# A minibinder against a Methanomicrobiales thioredoxin

The target is a thioredoxin from Methanomicrobiales, one of a family of small proteins that carry out thiol–disulfide exchange. The site consists mostly of loops, with neighbouring helix and strand residues.

Target sequence: MAVKVLSFYQDGCMGCLEQESINKEIEADLEIEIEAIDAKEHQEYISRYGLKVTPTTIILCDDQVVEKVEGILLQEEFLELLTKYL

Starting binder, 92 residues: GVSEEEMRYILRQLLMNYGGYMLELALVEAIEERGGSEELKEKAKRFADKAGEAGKNRTMEEAVDAMLSDEESRRFMEEARDELMELVRRVQ

A model of the two together, with the target as the first chain:
Amino acid sequence: MAVKVLSFYQDGCMGCLEQESINKEIEADLEIEIEAIDAKEHQEYISRYGLKVTPTTIILCDDQVVEKVEGILLQEEFLELLTKYL
Amino acid sequence: GVSEEEMRYILRQLLMNYGGYMLELALVEAIEERGGSEELKEKAKRFADKAGEAGKNRTMEEAVDAMLSDEESRRFMEEARDELMELVRRVQ
Repeated sequence: MAVKVLSFYQDGCMGCLEQESINKEIEADLEIEIEAIDAKEHQEYISRYGLKVTPTTIILCDDQVVEKVEGILLQEEFLELLTKYL
Repeated sequence: GVSEEEMRYILRQLLMNYGGYMLELALVEAIEERGGSEELKEKAKRFADKAGEAGKNRTMEEAVDAMLSDEESRRFMEEARDELMELVRRVQ
């Protein structure tokens, strides 16, 4: 099962700054890479994933969306979600 | 109208969850759904651009203060209150 984590952000999104710090902790704790994607630079993802707000976290398993979390995803919940698929 | 307290609440939610580009898309969509004018959509684009800039290199209070110091932004918030509250509800 190939797990990929996408973290969508935008310049000027104040919640995105908090999510960036959380993402770094998750990457260190689980030794994974979270792909940070600027929603404005990669607008094709807005329709593909139905992005409405940032930050938004998408977890993919074998290229299928298994989690979509809109808004800040705090470290404890993030760890709980990821352990379901790792 | 819209009280200053309500404007601050709305702005905090928008700055936290929308960034400039996504805010523009969401506002234009909300205005279109309600039959709003092209003029109102252009005002929304300027408002969203200002919100995106206000959220850079500032604390939340500084960003909110920057938006409220702009008369055009305050008038837009009064004019598009219903659209703005829809966007706030999406993040609740």

On the target, the site takes in the stretch from Gln10 to Gly15, a patch formed by Lys40, Gln43 and Ile46, the loop from Leu51 to Pro55, and the area around Glu70. Target residues are always marked as such below, and all others belong to the binder. Every structure and binding outcome here is a computed prediction, with no assay behind it.

Each candidate is made from the working design, the best so far, and compared with it. Initially this is the starting binder.

## Phe15 and Trp21

Phenylalanine in place of Leu15, with tryptophan in place of Tyr21, gives a large predicted loss. Position 15, in helix 1, keeps its contacts with target Met14. In helix 2, Trp21 reaches target Ala39 but lacks the tyrosine's hydrogen bonds to target Gln10 and Gln43, while Lys56 stops resting against target Asp11. The bulkier rings may shift the fit.

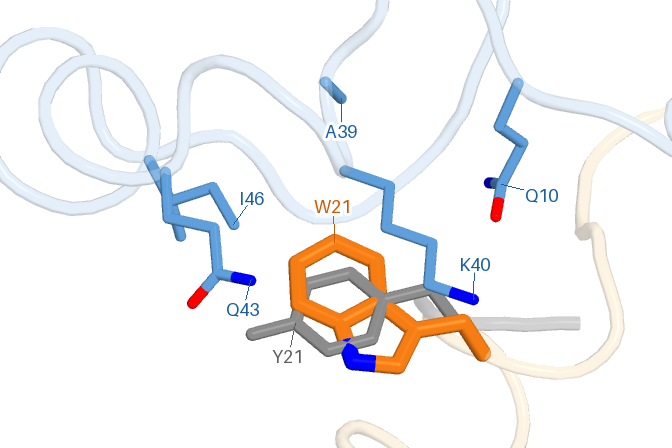
Tryptophan in place of Tyr21 near target Gln10, Lys40, Gln43 and Ile46, with the old side chain gray, the new one orange and target residues blue. These views use one predicted model apiece and draw its polar contacts as dashes; the text follows the consensus of the predictions, so the two can differ.

## Ala17, Lys58 and Gly60

With alanine in place of Asn17, lysine in place of Arg58 and glycine in place of Met60, predicted affinity is much lower. Originally, Asn17 bonds backbone to backbone with target Thr54, and Met60 lies against target Met14, which Arg58 grazes. The candidate cannot be placed reliably, though glycine plausibly leaves target Met14 less covered.

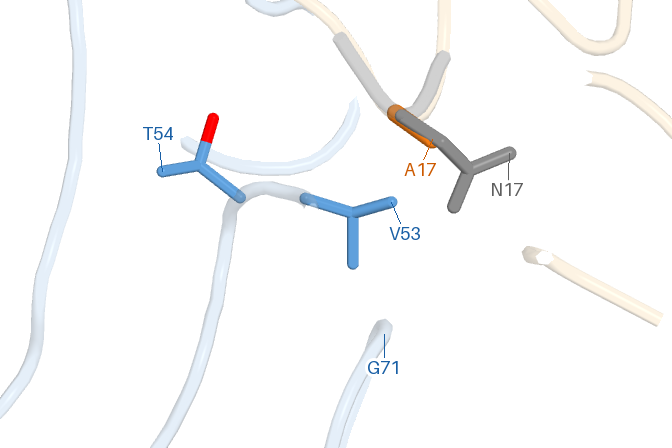
Alanine in place of Asn17, with target Val53, Thr54 and Gly71.

## Tyr15 and Tyr56

Tyrosine in place of both Leu15 and Lys56 scores far below the working design. Leu15 normally meets target Met14, and the loop residue Lys56 forms a salt bridge with target Asp11. A neutral tyrosine cannot supply that charge, but no trustworthy complex emerges to show which mutation matters.

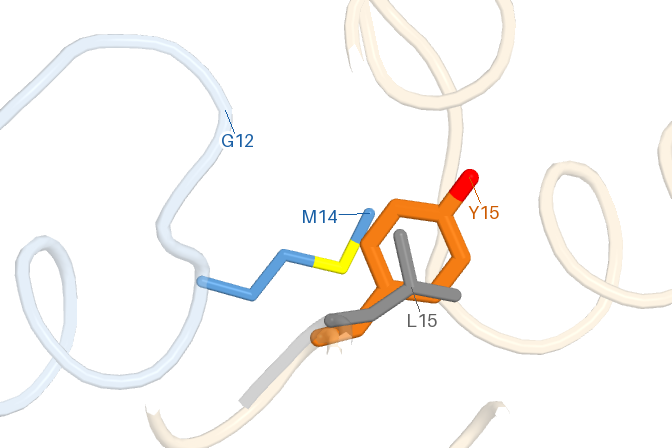
Tyrosine in place of Leu15, beside target Gly12 and Met14.

## Val15 and Ile91

Valine in place of Leu15 and isoleucine in place of Val91 are together expected to reduce affinity. Val15 preserves the backbone hydrogen bond and packing with target Met14. In helix 5, Ile91 loses the valine's contact with target Val53, which may contribute despite the similar chemistry.

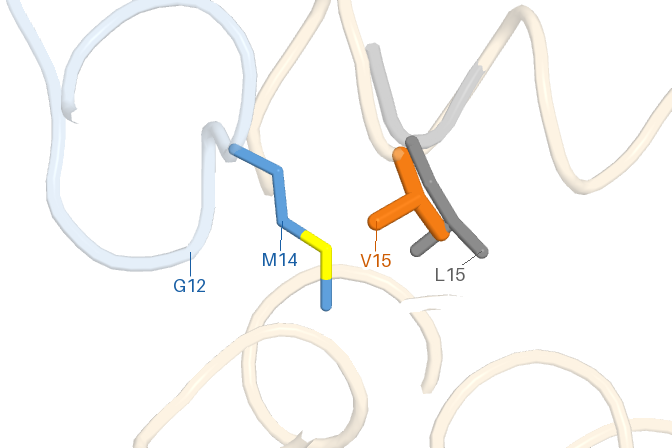
Valine in place of Leu15, beside target Gly12 and Met14.

## Thr19, Leu21 and Thr55

Threonine in place of both Gly19 and Gly55, plus leucine in place of Tyr21, makes binding far less likely, by the model. Gly19 skims the target loop from Gln10 to Cys13, and Gly55 sits by target Gly12 and Met14. The new arrangement is uncertain, but branched side chains may crowd these close approaches, and leucine removes an aromatic surface.

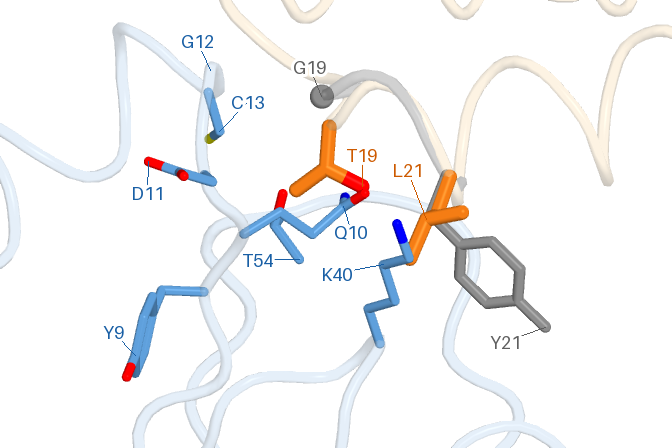
Leucine in place of Tyr21 and threonine in place of Gly19, overlaid on the earlier pose near target Gln10 to Cys13 and Lys40.

## Arg20 and Ser55

Predicted affinity is lower with arginine in place of Gly20 and serine in place of Gly55. Where the glycines make only glancing contact, Arg20 bonds backbone to backbone with target Asp11 and Ser55 meets target Gly12 and Met14. However, Tyr18 loses its backbone bond to target Gln10, and Lys56 its packing against target Asp11. The new contacts seem not to repay those displaced.

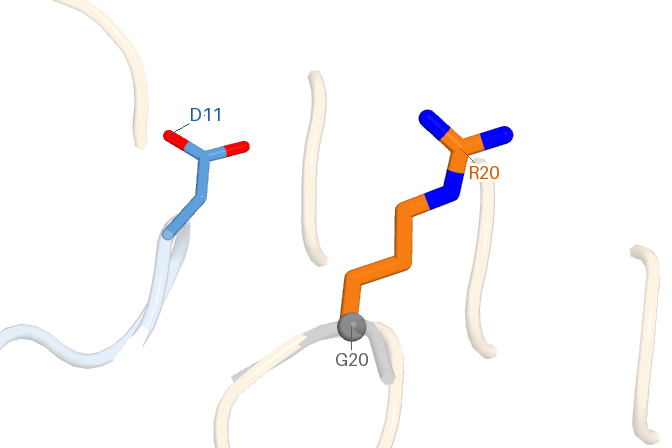
Arginine in place of Gly20, next to target Asp11.

## Phe21 and Ala87

Phenylalanine in place of Tyr21, with alanine in place of Leu87, gives a predicted gain, and both enter the working design. The ring still lies against target Lys40, Gln43 and Ile46, though without a hydroxyl it no longer hydrogen-bonds to that glutamine. Gly19 takes over backbone bonding to target Gln10 from positions 18 and 21. Ring packing appears to matter more than the hydroxyl, although position 87, with no lasting target contact before or after, could contribute indirectly.

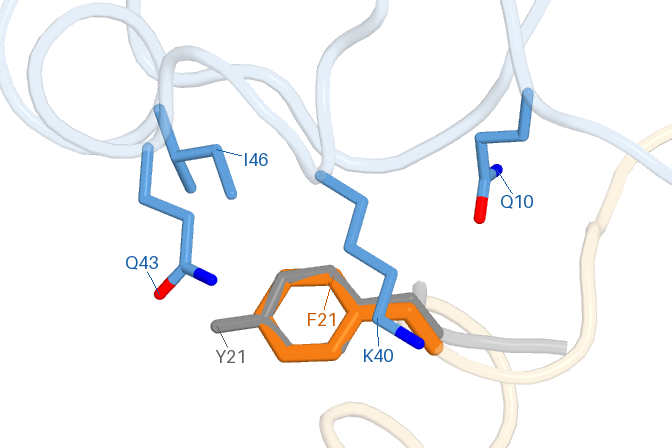
Phenylalanine in place of Tyr21, among target Gln10, Lys40, Gln43 and Ile46.

## His17, Leu19 and Gln52

Histidine in place of Asn17, leucine in place of Gly19 and glutamine in place of Gly52 bring a large predicted loss. In the working design, the backbones of Asn17 and Gly19 bond to target Thr54 and Gln10 respectively, and Gly52 brushes target Gly12. Added bulk may obstruct this approach, though the candidate's position is unresolved.

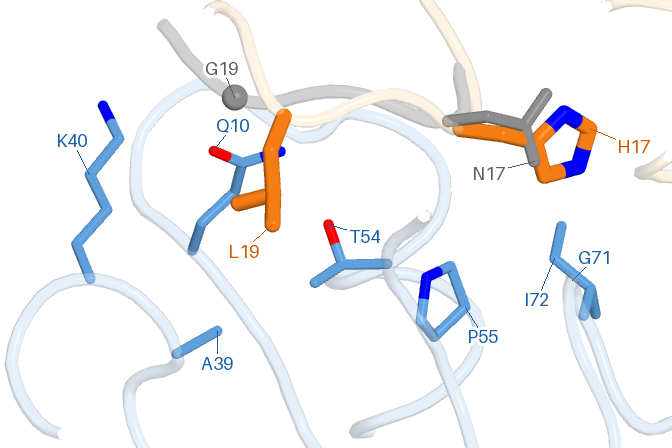
Leucine in place of Gly19 and histidine in place of Asn17, near target Gln10, Lys40, Thr54 and Ile72.

## Phe15, Met19 and Phe22

A candidate with phenylalanine in place of both Leu15 and Met22, and methionine in place of Gly19, scores far below the working design. Flexible Met22 ordinarily fits among target Gln10, Leu51, Lys52 and Val53, where a rigid ring may struggle. With no dependable complex, crowding at positions 15 or 19 is just as plausible.

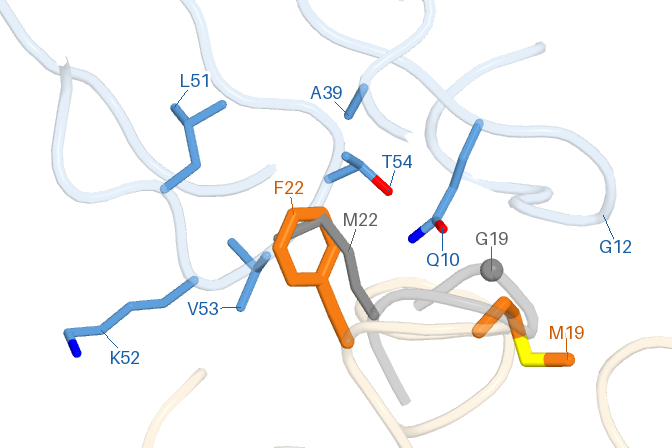
Phenylalanine in place of Met22 and methionine in place of Gly19, near target Gln10, Gly12 and Leu51 to Thr54.

## Tyr90 and Pro91

With tyrosine in place of Arg90 and proline in place of Val91, predicted affinity is higher, and both are carried forward. Arg90 has no stable target partner, whereas Tyr90 lies against target Lys52, Val53 and Glu70 and hydrogen-bonds to the glutamate. Pro91 keeps the contact with target Val53, which Asn17 now also meets. Tyrosine probably suits this spot because its ring covers nonpolar atoms while its hydroxyl can reach a carboxylate.

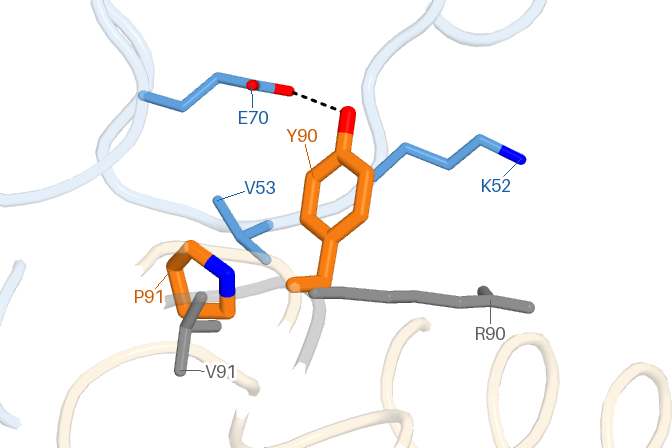
Tyrosine in place of Arg90 and proline in place of Val91, with target Lys52, Val53 and Glu70.

## His19, Glu21 and Met55

Histidine in place of Gly19, glutamate in place of Phe21 and methionine in place of Gly55 are expected to reduce affinity sharply. The model settles on no clear binding mode. Possible causes are a charge replacing the ring beside target Ile46, and large side chains where glycines approach target Gln10 and Gly12.

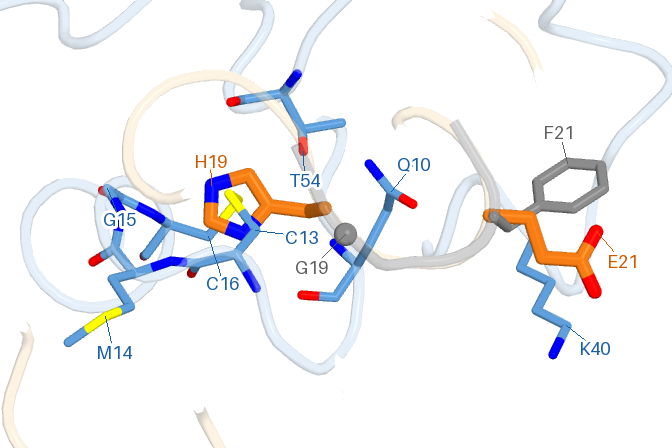
Histidine in place of Gly19 and glutamate in place of Phe21, overlaid on the earlier pose near target Gln10, Cys13, Met14 and Lys40.

## Ile15, Ile22 and Lys60

Isoleucine in place of both Leu15 and Met22, with lysine in place of Met60, produces a large predicted loss. Leu15 and Met60 give target Met14 nonpolar neighbours, and Met22 reaches the target loop around Lys52. Branching near the backbone and an added charge could disturb these contacts, but the modelled complex is too uncertain to tell.

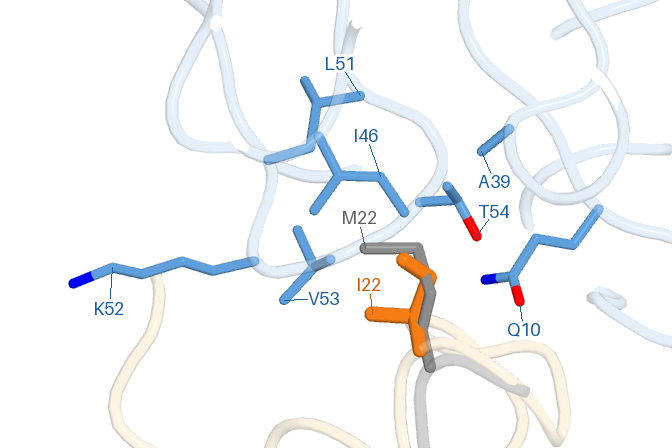
Isoleucine in place of Met22, near target Gln10, Ile46 and Leu51 to Thr54.

## Val51, Leu66 and Val91

Valine in place of Ala51, leucine in place of Ala66 and valine in place of Pro91 together score above the working design, and all are kept. The restored Val91 touches target Val53 as proline does, while Asn17 and Met22 lose that contact. Backbone bonding to target Gln10 moves from Gly19 to Tyr18 and Phe21. Positions 51 and 66, in helices 3 and 4, have no persistent target contact. They might firm up the binder's fold, but the contacts do not clearly explain the gain.

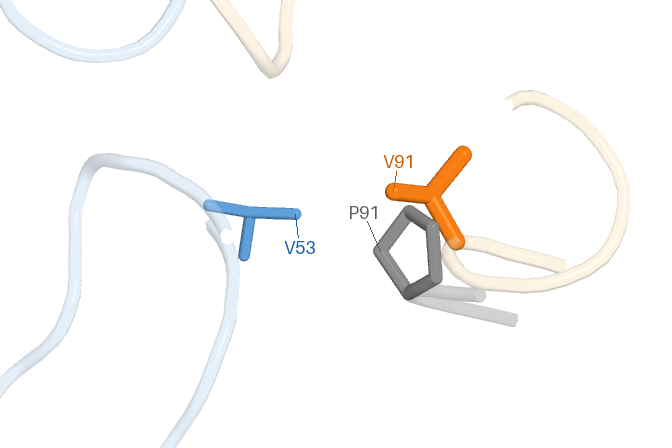
Valine in place of Pro91, beside target Val53.

## Val52, Gly56 and His60

Predicted affinity is far lower with valine in place of Gly52, glycine in place of Lys56 and histidine in place of Met60. Val52 gains packing with target Asp11 and Gly12, and His60 still meets target Met14. Gly56, however, loses contact with target Asp11, and the nearby backbone bonds rearrange. Removing a positive charge beside that aspartate may be part of the cost.

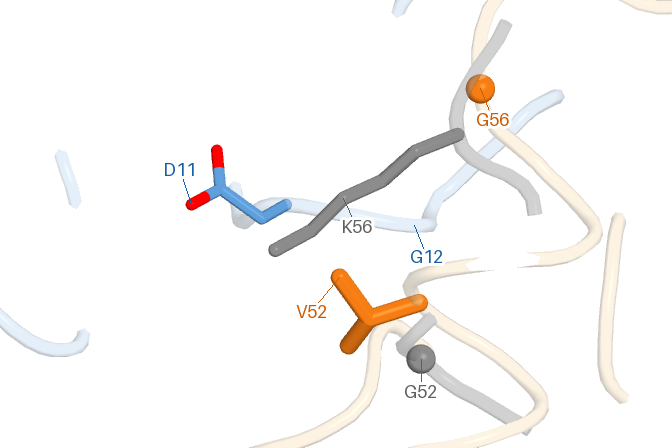
Valine in place of Gly52 and glycine in place of Lys56, with target Asp11 and Gly12.

## Lys58 and Met90

With lysine in place of Arg58 and methionine in place of Tyr90, the candidate is less likely to bind, by the model. Position 58 only grazes target Met14 either way. Met90 retains contact with target Lys52 but loses target Val53 and Glu70, hydrogen bond included, which supports a role for the tyrosine.

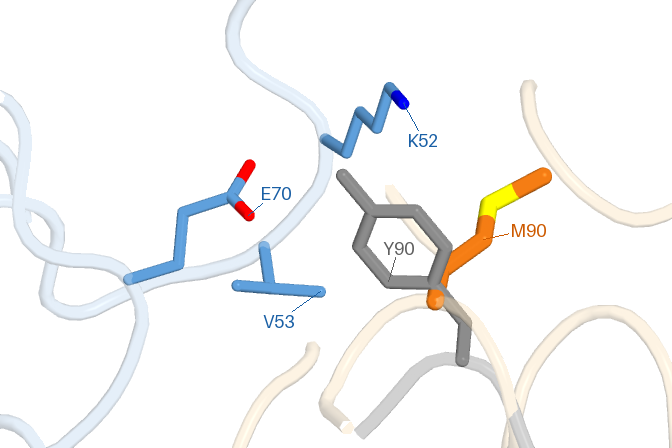
Methionine in place of Tyr90, with target Lys52, Val53 and Glu70.

## Tyr21 and Gln91

Tyrosine in place of Phe21 and glutamine in place of Val91 give a predicted loss. Tyr21 regains the hydrogen bond to target Gln43 but drops the backbone bond to target Gln10. Polar Gln91 merely brushes target Val53 and Gly71, so weaker nonpolar packing may share responsibility.

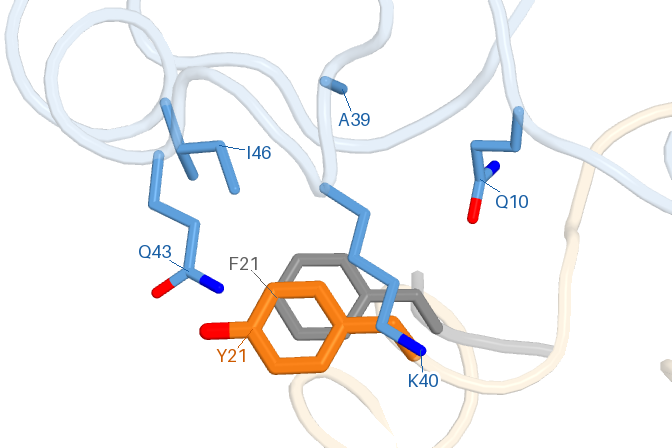
Tyrosine in place of Phe21, among target Gln10, Lys40, Gln43 and Ile46.

## Leu29 and Tyr55

Leucine in place of Glu29, with tyrosine in place of Gly55, is expected to reduce affinity greatly. Tyr55 presses against target Asp11, Gly12 and Met14 and bonds to that glycine's backbone, yet Lys56 loses its packing with the aspartate. Leu29 gives up a faint contact with target Lys52. Displacing Lys56 or removing a favorable charge may outweigh the added contacts.

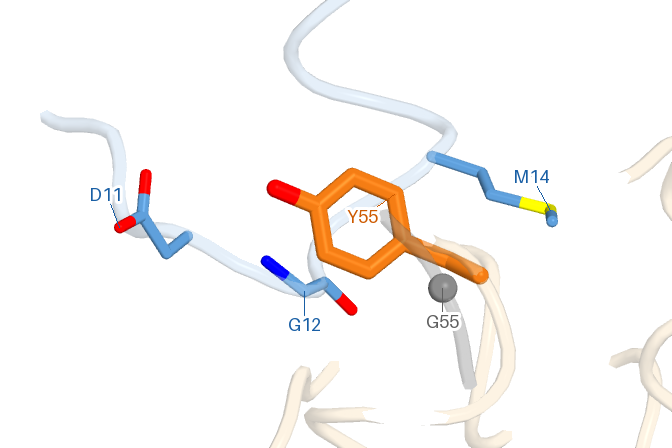
Tyrosine in place of Gly55, beside target Asp11, Gly12 and Met14.

## Lys18 and Gln21

Lysine in place of Tyr18 and glutamine in place of Phe21 score far below the working design. They add hydrogen bonds to the target backbone at Lys52 and Lys40 respectively. However, position 21 loses target Ile46, and Tyr90 loses target Val53 and Glu70. Polar bonds appear to be a poor substitute for aromatic packing here.

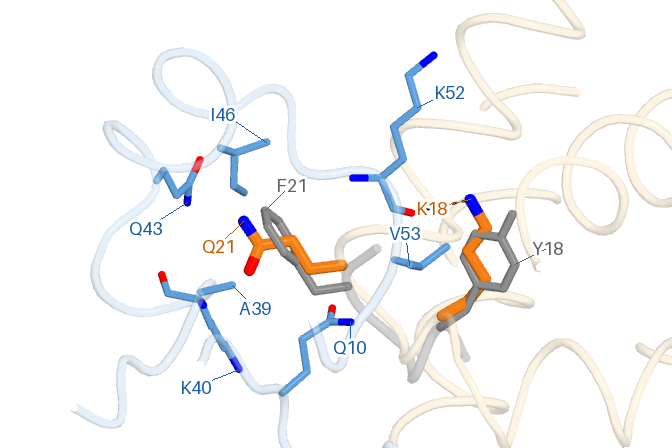
Glutamine in place of Phe21 and lysine in place of Tyr18, near target Gln10, Lys40, Ile46, Lys52 and Val53.

## The final design and what the target wants

The best design carries Phe21, Val51, Leu66, Ala87 and Tyr90. It scores far above the starting binder, and its interface is predicted with confidence.

Final sequence: GVSEEEMRYILRQLLMNYGGFMLELALVEAIEERGGSEELKEKAKRFADKVGEAGKNRTMEEAVDLMLSDEESRRFMEEARDELMEAVRYVQ

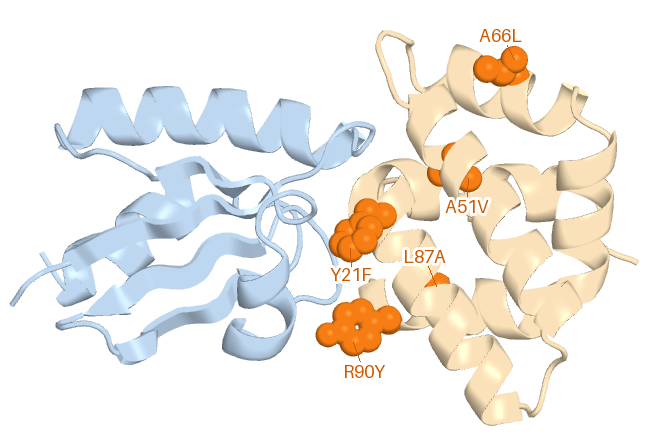
The whole final complex, with the target pale blue, the binder pale orange and side chains that differ from the start as orange spheres.

The predictions favor a binder whose backbone comes close enough to hydrogen-bond with target Met14, Gly15 and Thr54 through positions 15 to 17, and with target Gln10 through positions 18, 21 and 22. Around these bonds, they favor phenylalanine at 21 against target Lys40, Gln43 and Ile46, flexible methionine at 22 by target Leu51, and methionines at 16 and 60 around target Met14. Tyr18 and Val91 cover target Val53, Tyr90 extends the interface to target Glu70, and Lys56 offers a positive charge beside target Asp11.

They disfavor enlarging the glycines at 19, 20, 52 and 55, replacing Leu15 with aromatic or β-branched residues, and trading nonpolar packing at 21, 60 or 91 for polar groups, even when new hydrogen bonds appear. Since every candidate combines mutations, each preference at a single position remains an inference.